# Reshaping an antibody Fv against the protease inhibitor SIL-V1/SIL-V4

The surface that this antibody Fv covered on SIL-V1/SIL-V4, a protease inhibitor from Streptomyces netropsis, combined stretches of β-strand with the N-terminal segment and neighbouring loops. It offered small aliphatic side chains, prolines and a phenylalanine, mixed with polar and charged groups.

Target sequence: SLFAPSALVLTVGEGESAADSGVQRAVTLTCTPKASGTHPAARAACDQLRAVDGDFKALVTTKSDRVCTKEYRPIVITAEGVWDGHRVSYEHKFANPCMASDGKGVVFEF

Starting Fv: VH: EVQLVQSGAEVKKPGASVKVSCKASGYNFTLSFIHWVRQAPGQGLEWIGYILLLIDFPTYRRKFQGRVTMTADTSTSTVYMELSSLRSEDTAVYYCARSLLINFDIDYWGQGTLVTVSS VL: DVQVTQSPSSLSASVGDRVTITCRSSQSLEYSKGKNGLSWYLHKPGKAPQLLIYEASNRASGVPDRFSGSGSGTDFTLTISSLQPEDFATYYCQQDVKDPWTFGQGTKVEIK

Backbone model:
Amino acid sequence: SLFAPSALVLTVGEGESAADSGVQRAVTLTCTPKASGTHPAARAACDQLRAVDGDFKALVTTKSDRVCTKEYRPIVITAEGVWDGHRVSYEHKFANPCMASDGKGVVFEF
Amino acid sequence: EVQLVQSGAEVKKPGASVKVSCKASGYNFTLSFIHWVRQAPGQGLEWIGYILLLIDFPTYRRKFQGRVTMTADTSTSTVYMELSSLRSEDTAVYYCARSLLINFDIDYWGQGTLVTVSS
Amino acid sequence: DVQVTQSPSSLSASVGDRVTITCRSSQSLEYSKGKNGLSWYLHKPGKAPQLLIYEASNRASGVPDRFSGSGSGTDFTLTISSLQPEDFATYYCQQDVKDPWTFGQGTKVEIK
């Protein structure tokens, strides 16, 4: 069967939204035809994404068992590109870096 | 500034092949798509396919599958489109155009290359 | 494949007229909350197509204020608020949400 590309630009930054944040880190992640890109753990990130068929909402959790400070220092994660030939744009805000560390998964560990 | 410069007009006979080049400059070539779009006389715009430069991977509209090949030379920031088994219906102006992986709008177009297929 | 269909196929109008062109998609073009992957282009004979509107409603750089886009989901509109002599051209909508990318059949605007 004909396969379609899966390739993304992923960012992490500090701010309220993708439009208002300063991007601090950015990587490329390619999962089709194979796992590659500048993501430090591309294979693991791609495995996680494939498990949910590219559904970032299913991937990112806001639940945490960790005791985090109540400091408001928002972290925004974004994904832009193509997944299996379909356009993807995803954005999620965490209240602070502690909450982000639990919720963003391997895909946004960079 | 962003520029896409295409190779010159071609006249071909039915059954031949044509290879059109598109040289890109002024932006990050590898984080982009190059699309090929054509317009035959009296017809609308027709998307042929794209090549995603990050992974050097082409995607073609089904009607062209098997007759079109898109390739890239990263060292010269040039994309090529080769269309084989030419028919008179393939007479058209062929455009290359770019979009970005983070912004899909096709914002810069080459000047167009007229390909004429006549017996 | 996602089909996009324009209406009308052609029209004639005078300088100063308000012109409206519609584009209907066979599937929703909302790829993310509030984001619709639909663009509008202007194309004149002998010239490359020119991007007018992207993401349904955003005017591209250098495009005059008389051009505006609206709509979401499956129904989109390009409006030219006061038609100018340089606006005679064929206009195309185009979706970039799902491969293969597709163009509408075009709307030819003729100035009387």

Residues are numbered sequentially along each chain, without an antibody numbering scheme. Every structure here, and every gain, loss or tie, was computed rather than measured. Each trial applied one or more swaps to the incumbent, the best design up to that point.

## Trial 1: heavy-chain I55Y and N103E, light-chain K98L

Heavy-chain I55Y and N103E with light-chain K98L ranked far lower than the starting design. Heavy-chain Ile55 had rested against target Thr30 and Pro33, heavy-chain Asn103 had grazed target Arg87, and light-chain Lys98 had lain against target His86. The variant could not be placed reliably on the target, so no single swap could be blamed.

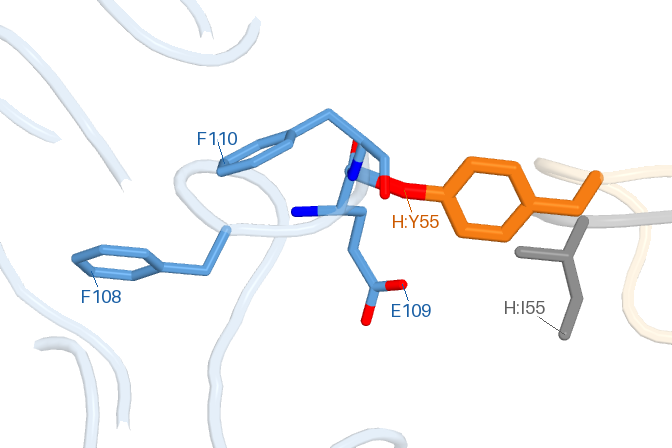
Heavy-chain I55Y is shown with the old binder laid onto the new pose, the old side chain in gray, the new one in orange, and target Phe108, Glu109 and Phe110 in blue. Dashes in these pictures mark polar contacts in a single prediction; the text goes by what most predictions agree on, which may be fewer bonds.

## Trial 2: heavy-chain F57Y

Heavy-chain F57Y was predicted to stabilize the complex slightly. The phenylalanine, in CDR-H2, had packed only against target Phe3. Tyrosine kept that contact, reached target Ser1, Pro5 and Pro33, and hydrogen-bonded to the Phe3 backbone. Its hydroxyl probably helped secure the ring against the target's N-terminal segment. This variant became the incumbent.

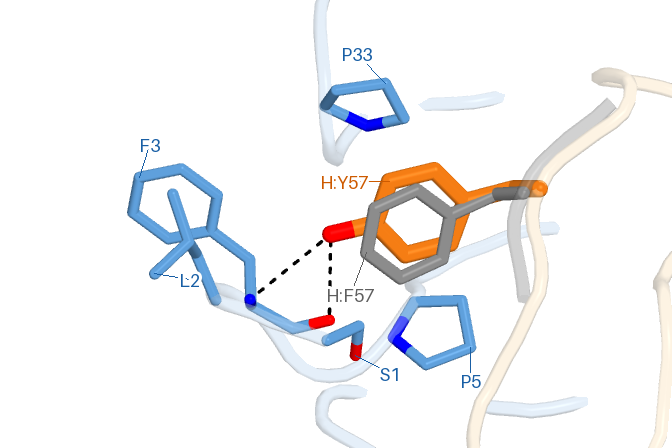
Heavy-chain F57Y is shown with target Ser1, Leu2, Phe3, Pro5 and Pro33.

## Trial 3: heavy-chain L100A and F104L, light-chain Y31F

With heavy-chain L100A and F104L and light-chain Y31F, the modelled interface improved. In CDR-H3, position 100 had no lasting target contact as either residue, while Leu104 stayed against target Arg87 but gave up Gly81. Light-chain Phe31 still covered target Arg87 and Ser89, without the tyrosine's hydrogen bond to Arg87 or its contact with Val88.

Elsewhere, some packing was lost, but heavy-chain Phe33, Tyr50 and Ile55 picked up target Val82, Pro5 and Pro33, respectively. A slimmer CDR-H3 may have let the heavy chain settle better, although the swaps' effects could not be separated. All three were carried forward.

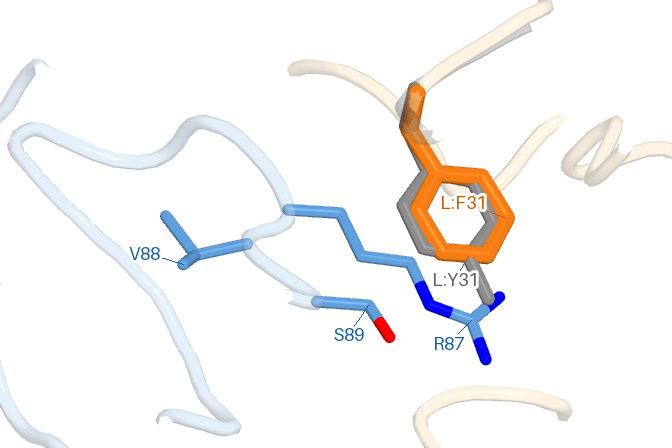
Light-chain Y31F is shown with target Arg87, Val88 and Ser89.

## Trial 4: heavy-chain Y57I and I102Y

Heavy-chain Y57I and I102Y gave a poorer predicted binder. Heavy-chain Ile57 retained target Phe3 and Pro33 but lost Ser1, Pro5 and its hydrogen bond to the Phe3 backbone, a bond that heavy-chain Thr59 now made. In CDR-H3, Tyr102 kept target Val9 but lost Glu80. Reduced packing at either site could have been responsible, and the incumbent stayed.

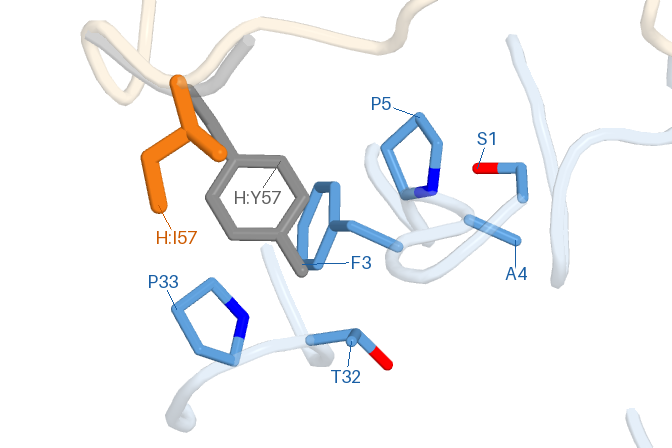
Heavy-chain Y57I is shown with target Ser1, Phe3, Pro5 and Pro33.

## Trial 5: heavy-chain I102A, light-chain D96W and V97N

The predicted effect of heavy-chain I102A with light-chain D96W and V97N was strongly negative. Heavy-chain Ala102 no longer packed against target Val9 and Glu80, though its backbone bonded to target Arg87. The light chain lost its salt bridges to that arginine from Asp96 and Glu55, along with backbone hydrogen bonds from positions 97 and 99 to target Arg87 and Gly85. Packing and polar contacts thus suffered together, and the swaps were dropped.

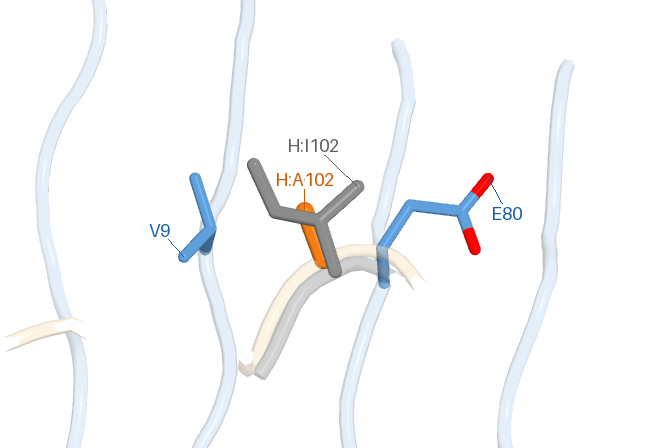
Heavy-chain I102A is shown with target Val9 and Glu80.

## Trial 6: heavy-chain Y57N, light-chain K98S

Heavy-chain Y57N paired with light-chain K98S ranked far lower than the incumbent. Heavy-chain Asn57 hydrogen-bonded to target Ser1 and the Phe3 backbone but lost the ring's packing against Phe3, Pro5 and Pro33. Light-chain Ser98 still met target His86. This suggested that hydrogen bonds could not replace the aromatic surface, although the light-chain swap may also have contributed.

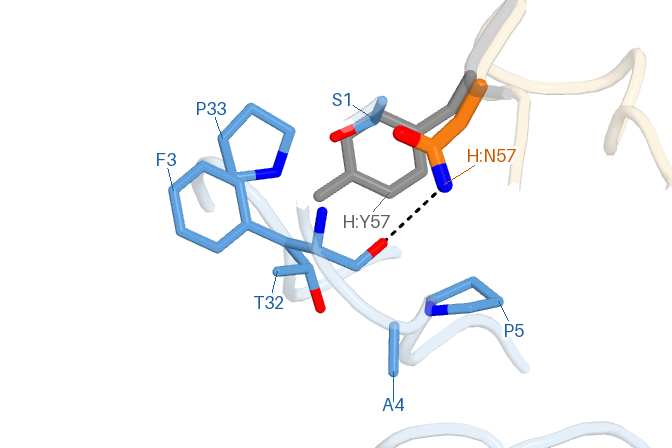
Heavy-chain Y57N is shown with target Ser1, Phe3, Pro5 and Pro33.

## Trial 7: light-chain D96W

Light-chain D96W alone was predicted to destabilize the complex severely. The aspartate, in CDR-L3, had lain against target Arg87 and formed a salt bridge with it. With tryptophan, the Fv adopted a different pose, in which the new ring met target Ala44 and Val106. The indole was probably too bulky for the space beside the arginine.

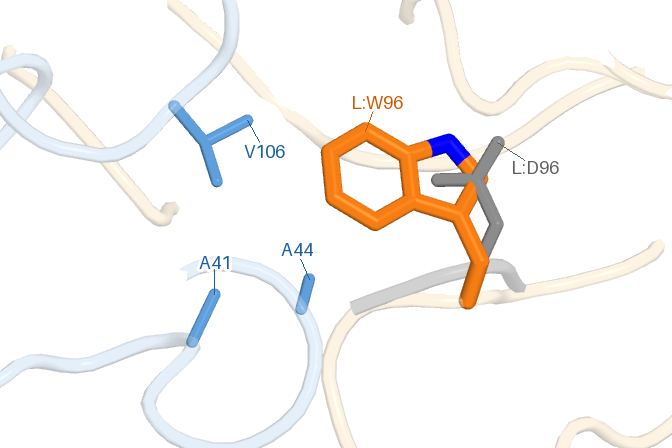
Light-chain D96W is shown with target Ala41, Ala44 and Val106, the old binder laid onto the new pose.

## Trial 8: heavy-chain T59G and L101A, light-chain V97R

After heavy-chain T59G and L101A and light-chain V97R, the modelled interface deteriorated sharply. Heavy-chain Leu101 had covered target Val9 and Gly81, whereas alanine only brushed Val9 and Glu80. Heavy-chain Gly59 lost the threonine's faint contact with target Phe3 and Pro5. Light-chain Arg97 kept the backbone bond to target Arg87 and added a hydrogen bond to His86, but the pose shifted. Losing the leucine's hydrophobic packing was a plausible cause, though it was not tested alone.

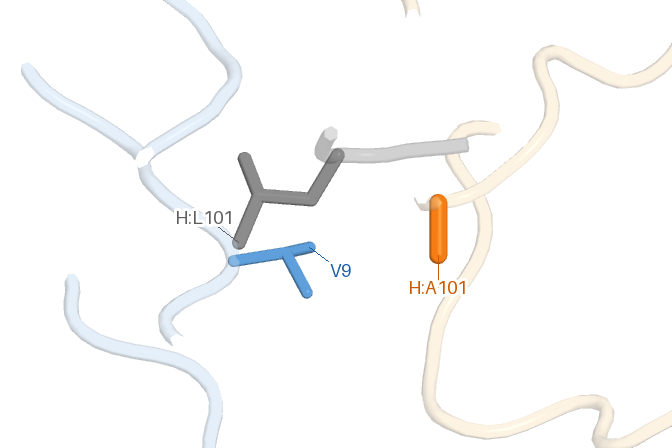
Heavy-chain L101A is shown with target Val9, the old binder laid onto the new pose.

## Trial 9: heavy-chain L52M and L104E, light-chain D99M

Heavy-chain L52M and L104E with light-chain D99M made a much poorer predicted binder. In the incumbent, heavy-chain Leu52 skimmed target Pro5 and Ala7, heavy-chain Leu104 leaned on target Arg87, and light-chain Asp99 shared a backbone hydrogen bond with target Gly85. No trustworthy arrangement emerged for the variant. Burying a glutamate in place of leucine may have been costly even near an arginine, but there were no dependable contacts to confirm this.

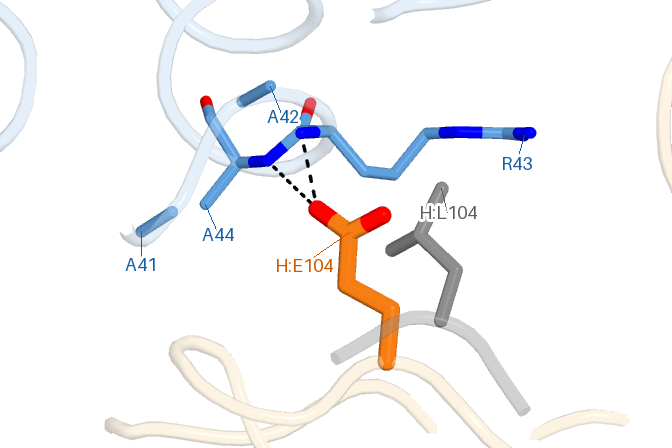
Heavy-chain L104E is shown with target Ala41, Ala42, Arg43 and Ala44, the old binder laid onto the new pose.

## Trial 10: heavy-chain L104F, light-chain D96S

Together, heavy-chain L104F and light-chain D96S had a large negative predicted effect. The restored heavy-chain Phe104 touched target Gly81 and Val82 as well as Arg87, while light-chain Ser96 replaced the salt bridge to Arg87 with a hydrogen bond. The extra packing brought no net benefit, and this trial alone could not distinguish the larger ring from the missing charge.

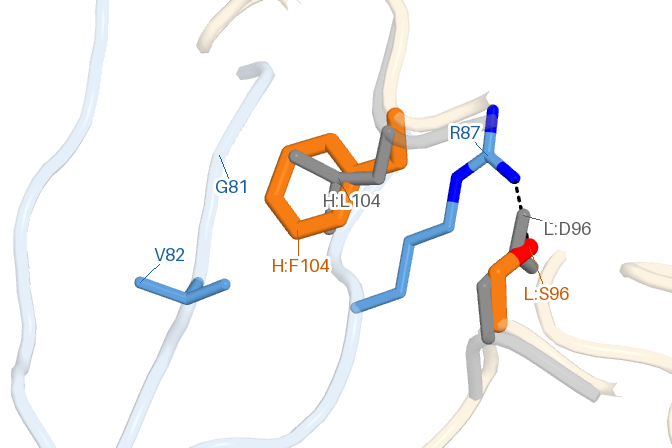
Heavy-chain L104F and light-chain D96S are shown with target Gly81, Val82 and Arg87.

## Trial 11: heavy-chain I102T, light-chain W101Y

Heavy-chain I102T with light-chain W101Y gave a better predicted binder. Heavy-chain Thr102 preserved the packing against target Val9 and Glu80, keeping a β-branched shape while offering a more polar neighbour to the glutamate. Light-chain Trp101 had made no persistent target contact, but tyrosine hydrogen-bonded to the backbone of target Gly85. Heavy-chain Leu101 also regained target Ala7. Either swap could have supplied the gain, and both entered the incumbent.

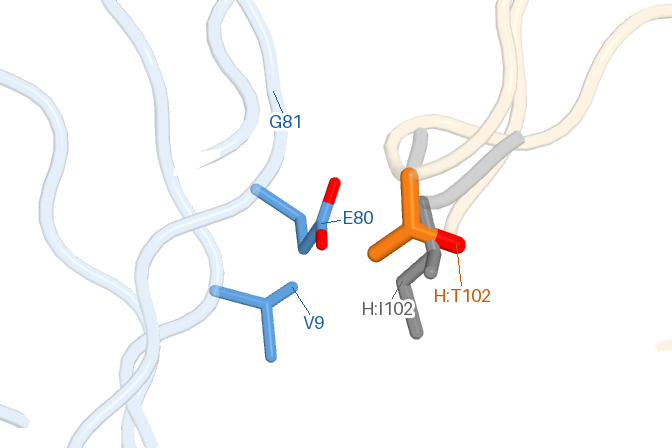
Heavy-chain I102T is shown with target Val9, Glu80 and Gly81.

## Trial 12: heavy-chain L101F and L104F, light-chain D99T

Heavy-chain L101F and L104F with light-chain D99T were predicted to destabilize the complex greatly. In CDR-H3, Phe101 added target Leu8 and Phe104 added target Gly81, while light-chain Thr99 made a backbone bond to target Gly85. However, heavy-chain Phe33, Ile55 and Pro58 lost their respective contacts with target Val82, Pro33 and Ser1. The larger rings may have propped the other heavy-chain loops away from the surface.

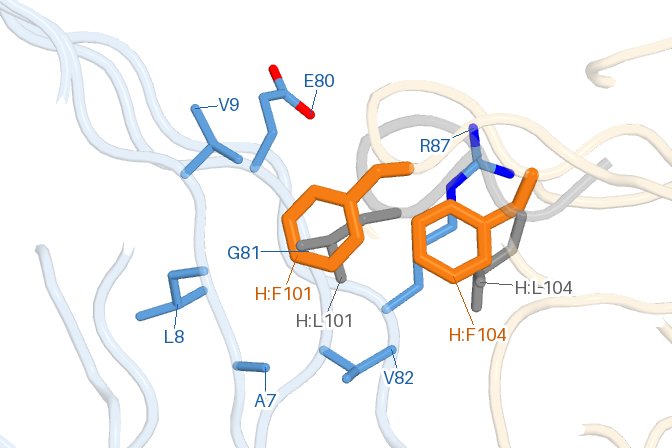
Heavy-chain L101F and L104F are shown with target Ala7, Leu8, Val9, Gly81, Val82 and Arg87.

## Trial 13: heavy-chain L54I

Heavy-chain L54I ranked lower than the incumbent. Both isomers sat against target Thr28 from CDR-H2, so the contacts did not explain the decline. Branching closer to the backbone may have suited this loop less well.

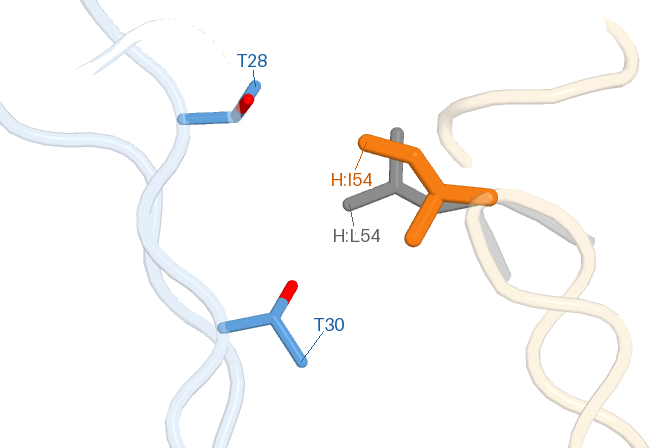
Heavy-chain L54I is shown with target Thr28 and Thr30.

## Trial 14: heavy-chain Y57F, light-chain G34N

For heavy-chain Y57F with light-chain G34N, the predicted effect was slightly negative. Heavy-chain Phe57 kept target Phe3, Pro5 and Pro33 but lost its contact with Ser1 and the tyrosine's hydrogen bonds. Light-chain position 34 had no stable contact either way. The result mirrored trial 2, consistent with a small benefit from the hydroxyl, and the incumbent was retained.

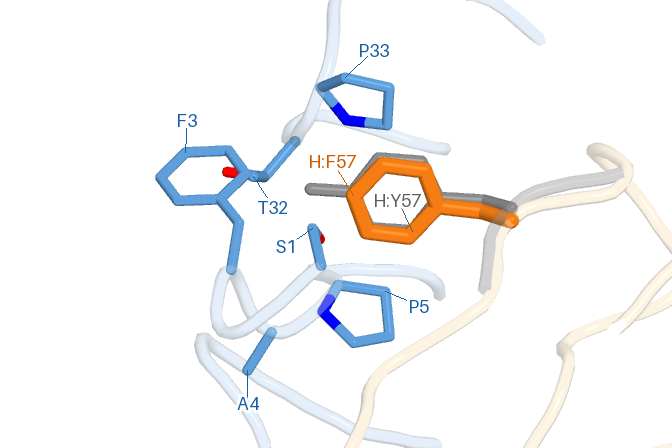
Heavy-chain Y57F is shown with target Ser1, Phe3, Pro5 and Pro33.

## Trial 15: heavy-chain F33M and L54Y

With heavy-chain F33M and L54Y, the modelled interface deteriorated badly. In CDR-H1, Met33 hardly reached target Val82, where the ring had packed. Heavy-chain Tyr54 hydrogen-bonded to target Thr28 and extended to Gly37 and the Thr38 backbone, but its neighbours Ile55, Tyr57 and Pro58 lost contacts with target Pro33, Phe3 and Ser1. The tyrosine may have displaced CDR-H2, though the methionine could share the blame.

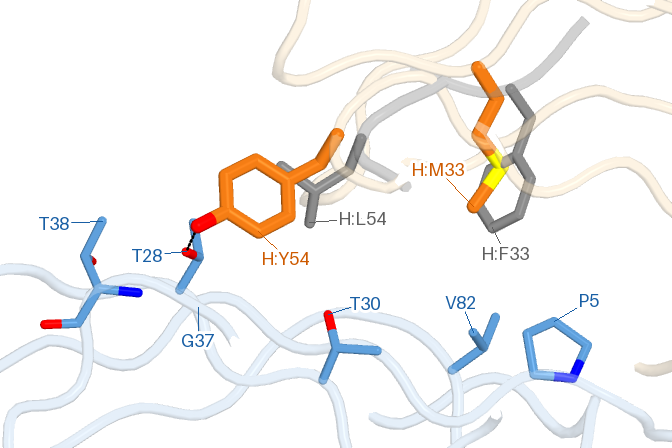
Heavy-chain L54Y and F33M are shown with target Thr28, Gly37, Thr38 and Val82.

## Trial 16: light-chain D96S

Light-chain D96S alone ranked about level with the incumbent, which was kept. Serine again exchanged the salt bridge with target Arg87 for a hydrogen bond, so a small polar residue apparently sufficed. This pointed toward heavy-chain L104F as the liability in trial 10, although the incumbent had changed since then and the swaps might have interacted.

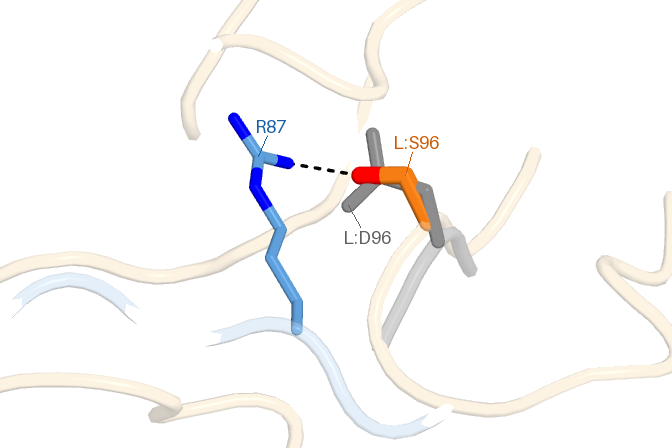
Light-chain D96S is shown with target Arg87.

## The final design and what the target wants

The best design was the one from trial 11, a far better predicted binder than the start, with a confidently modelled interface. It carried heavy-chain F57Y, L100A, I102T and F104L, and light-chain Y31F and W101Y.

Final Fv: VH: EVQLVQSGAEVKKPGASVKVSCKASGYNFTLSFIHWVRQAPGQGLEWIGYILLLIDYPTYRRKFQGRVTMTADTSTSTVYMELSSLRSEDTAVYYCARSALTNLDIDYWGQGTLVTVSS VL: DVQVTQSPSSLSASVGDRVTITCRSSQSLEFSKGKNGLSWYLHKPGKAPQLLIYEASNRASGVPDRFSGSGSGTDFTLTISSLQPEDFATYYCQQDVKDPYTFGQGTKVEIK

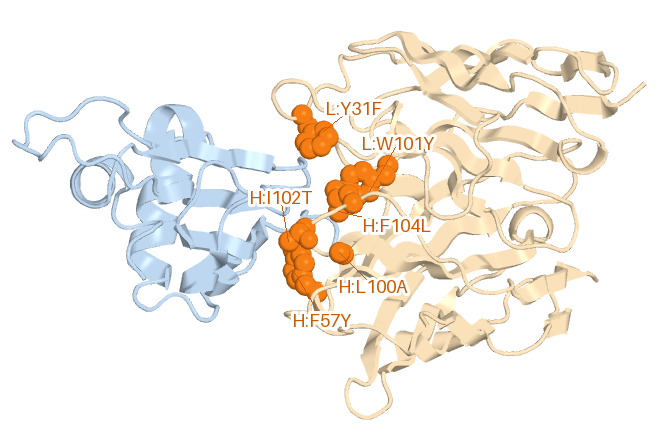
The whole final complex is shown with the target in pale blue, the binder in pale orange and the side chains that differ from the start as orange spheres.

The predictions favored an aromatic ring at heavy-chain 57 against target Phe3, Pro5 and Pro33, with tyrosine slightly ahead of phenylalanine. Over the strands they favored medium-sized heavy-chain residues: Leu54 on target Thr28, Ile55 on Thr30, Leu101 on Ala7, Val9 and Gly81, and Thr102 on Val9 and Glu80. Heavy-chain Phe33 covered target Val82. Apart from positions 54 and 57, these preferences rested on combined swaps.

Around target Arg87, the favored arrangement combined nonpolar packing from heavy-chain Leu104 and light-chain Phe31 with salt bridges from heavy-chain Asp105 and light-chain Glu55 and Asp96, the last replaceable by serine. Light-chain Ser32, Val97 and Tyr101 hydrogen-bonded to the target backbone at Ser89, Arg87 and Gly85.

The predictions argued against tryptophan at light-chain 96 and isoleucine at heavy-chain 54. Less directly, they disfavored removing the ring at heavy-chain 57, shrinking or enlarging heavy-chain Leu101, and placing phenylalanine or glutamate at heavy-chain 104. Larger side chains often added local contacts in designs that ranked lower, so the modelled surface seemed to prefer residues that fitted without disturbing their neighbours.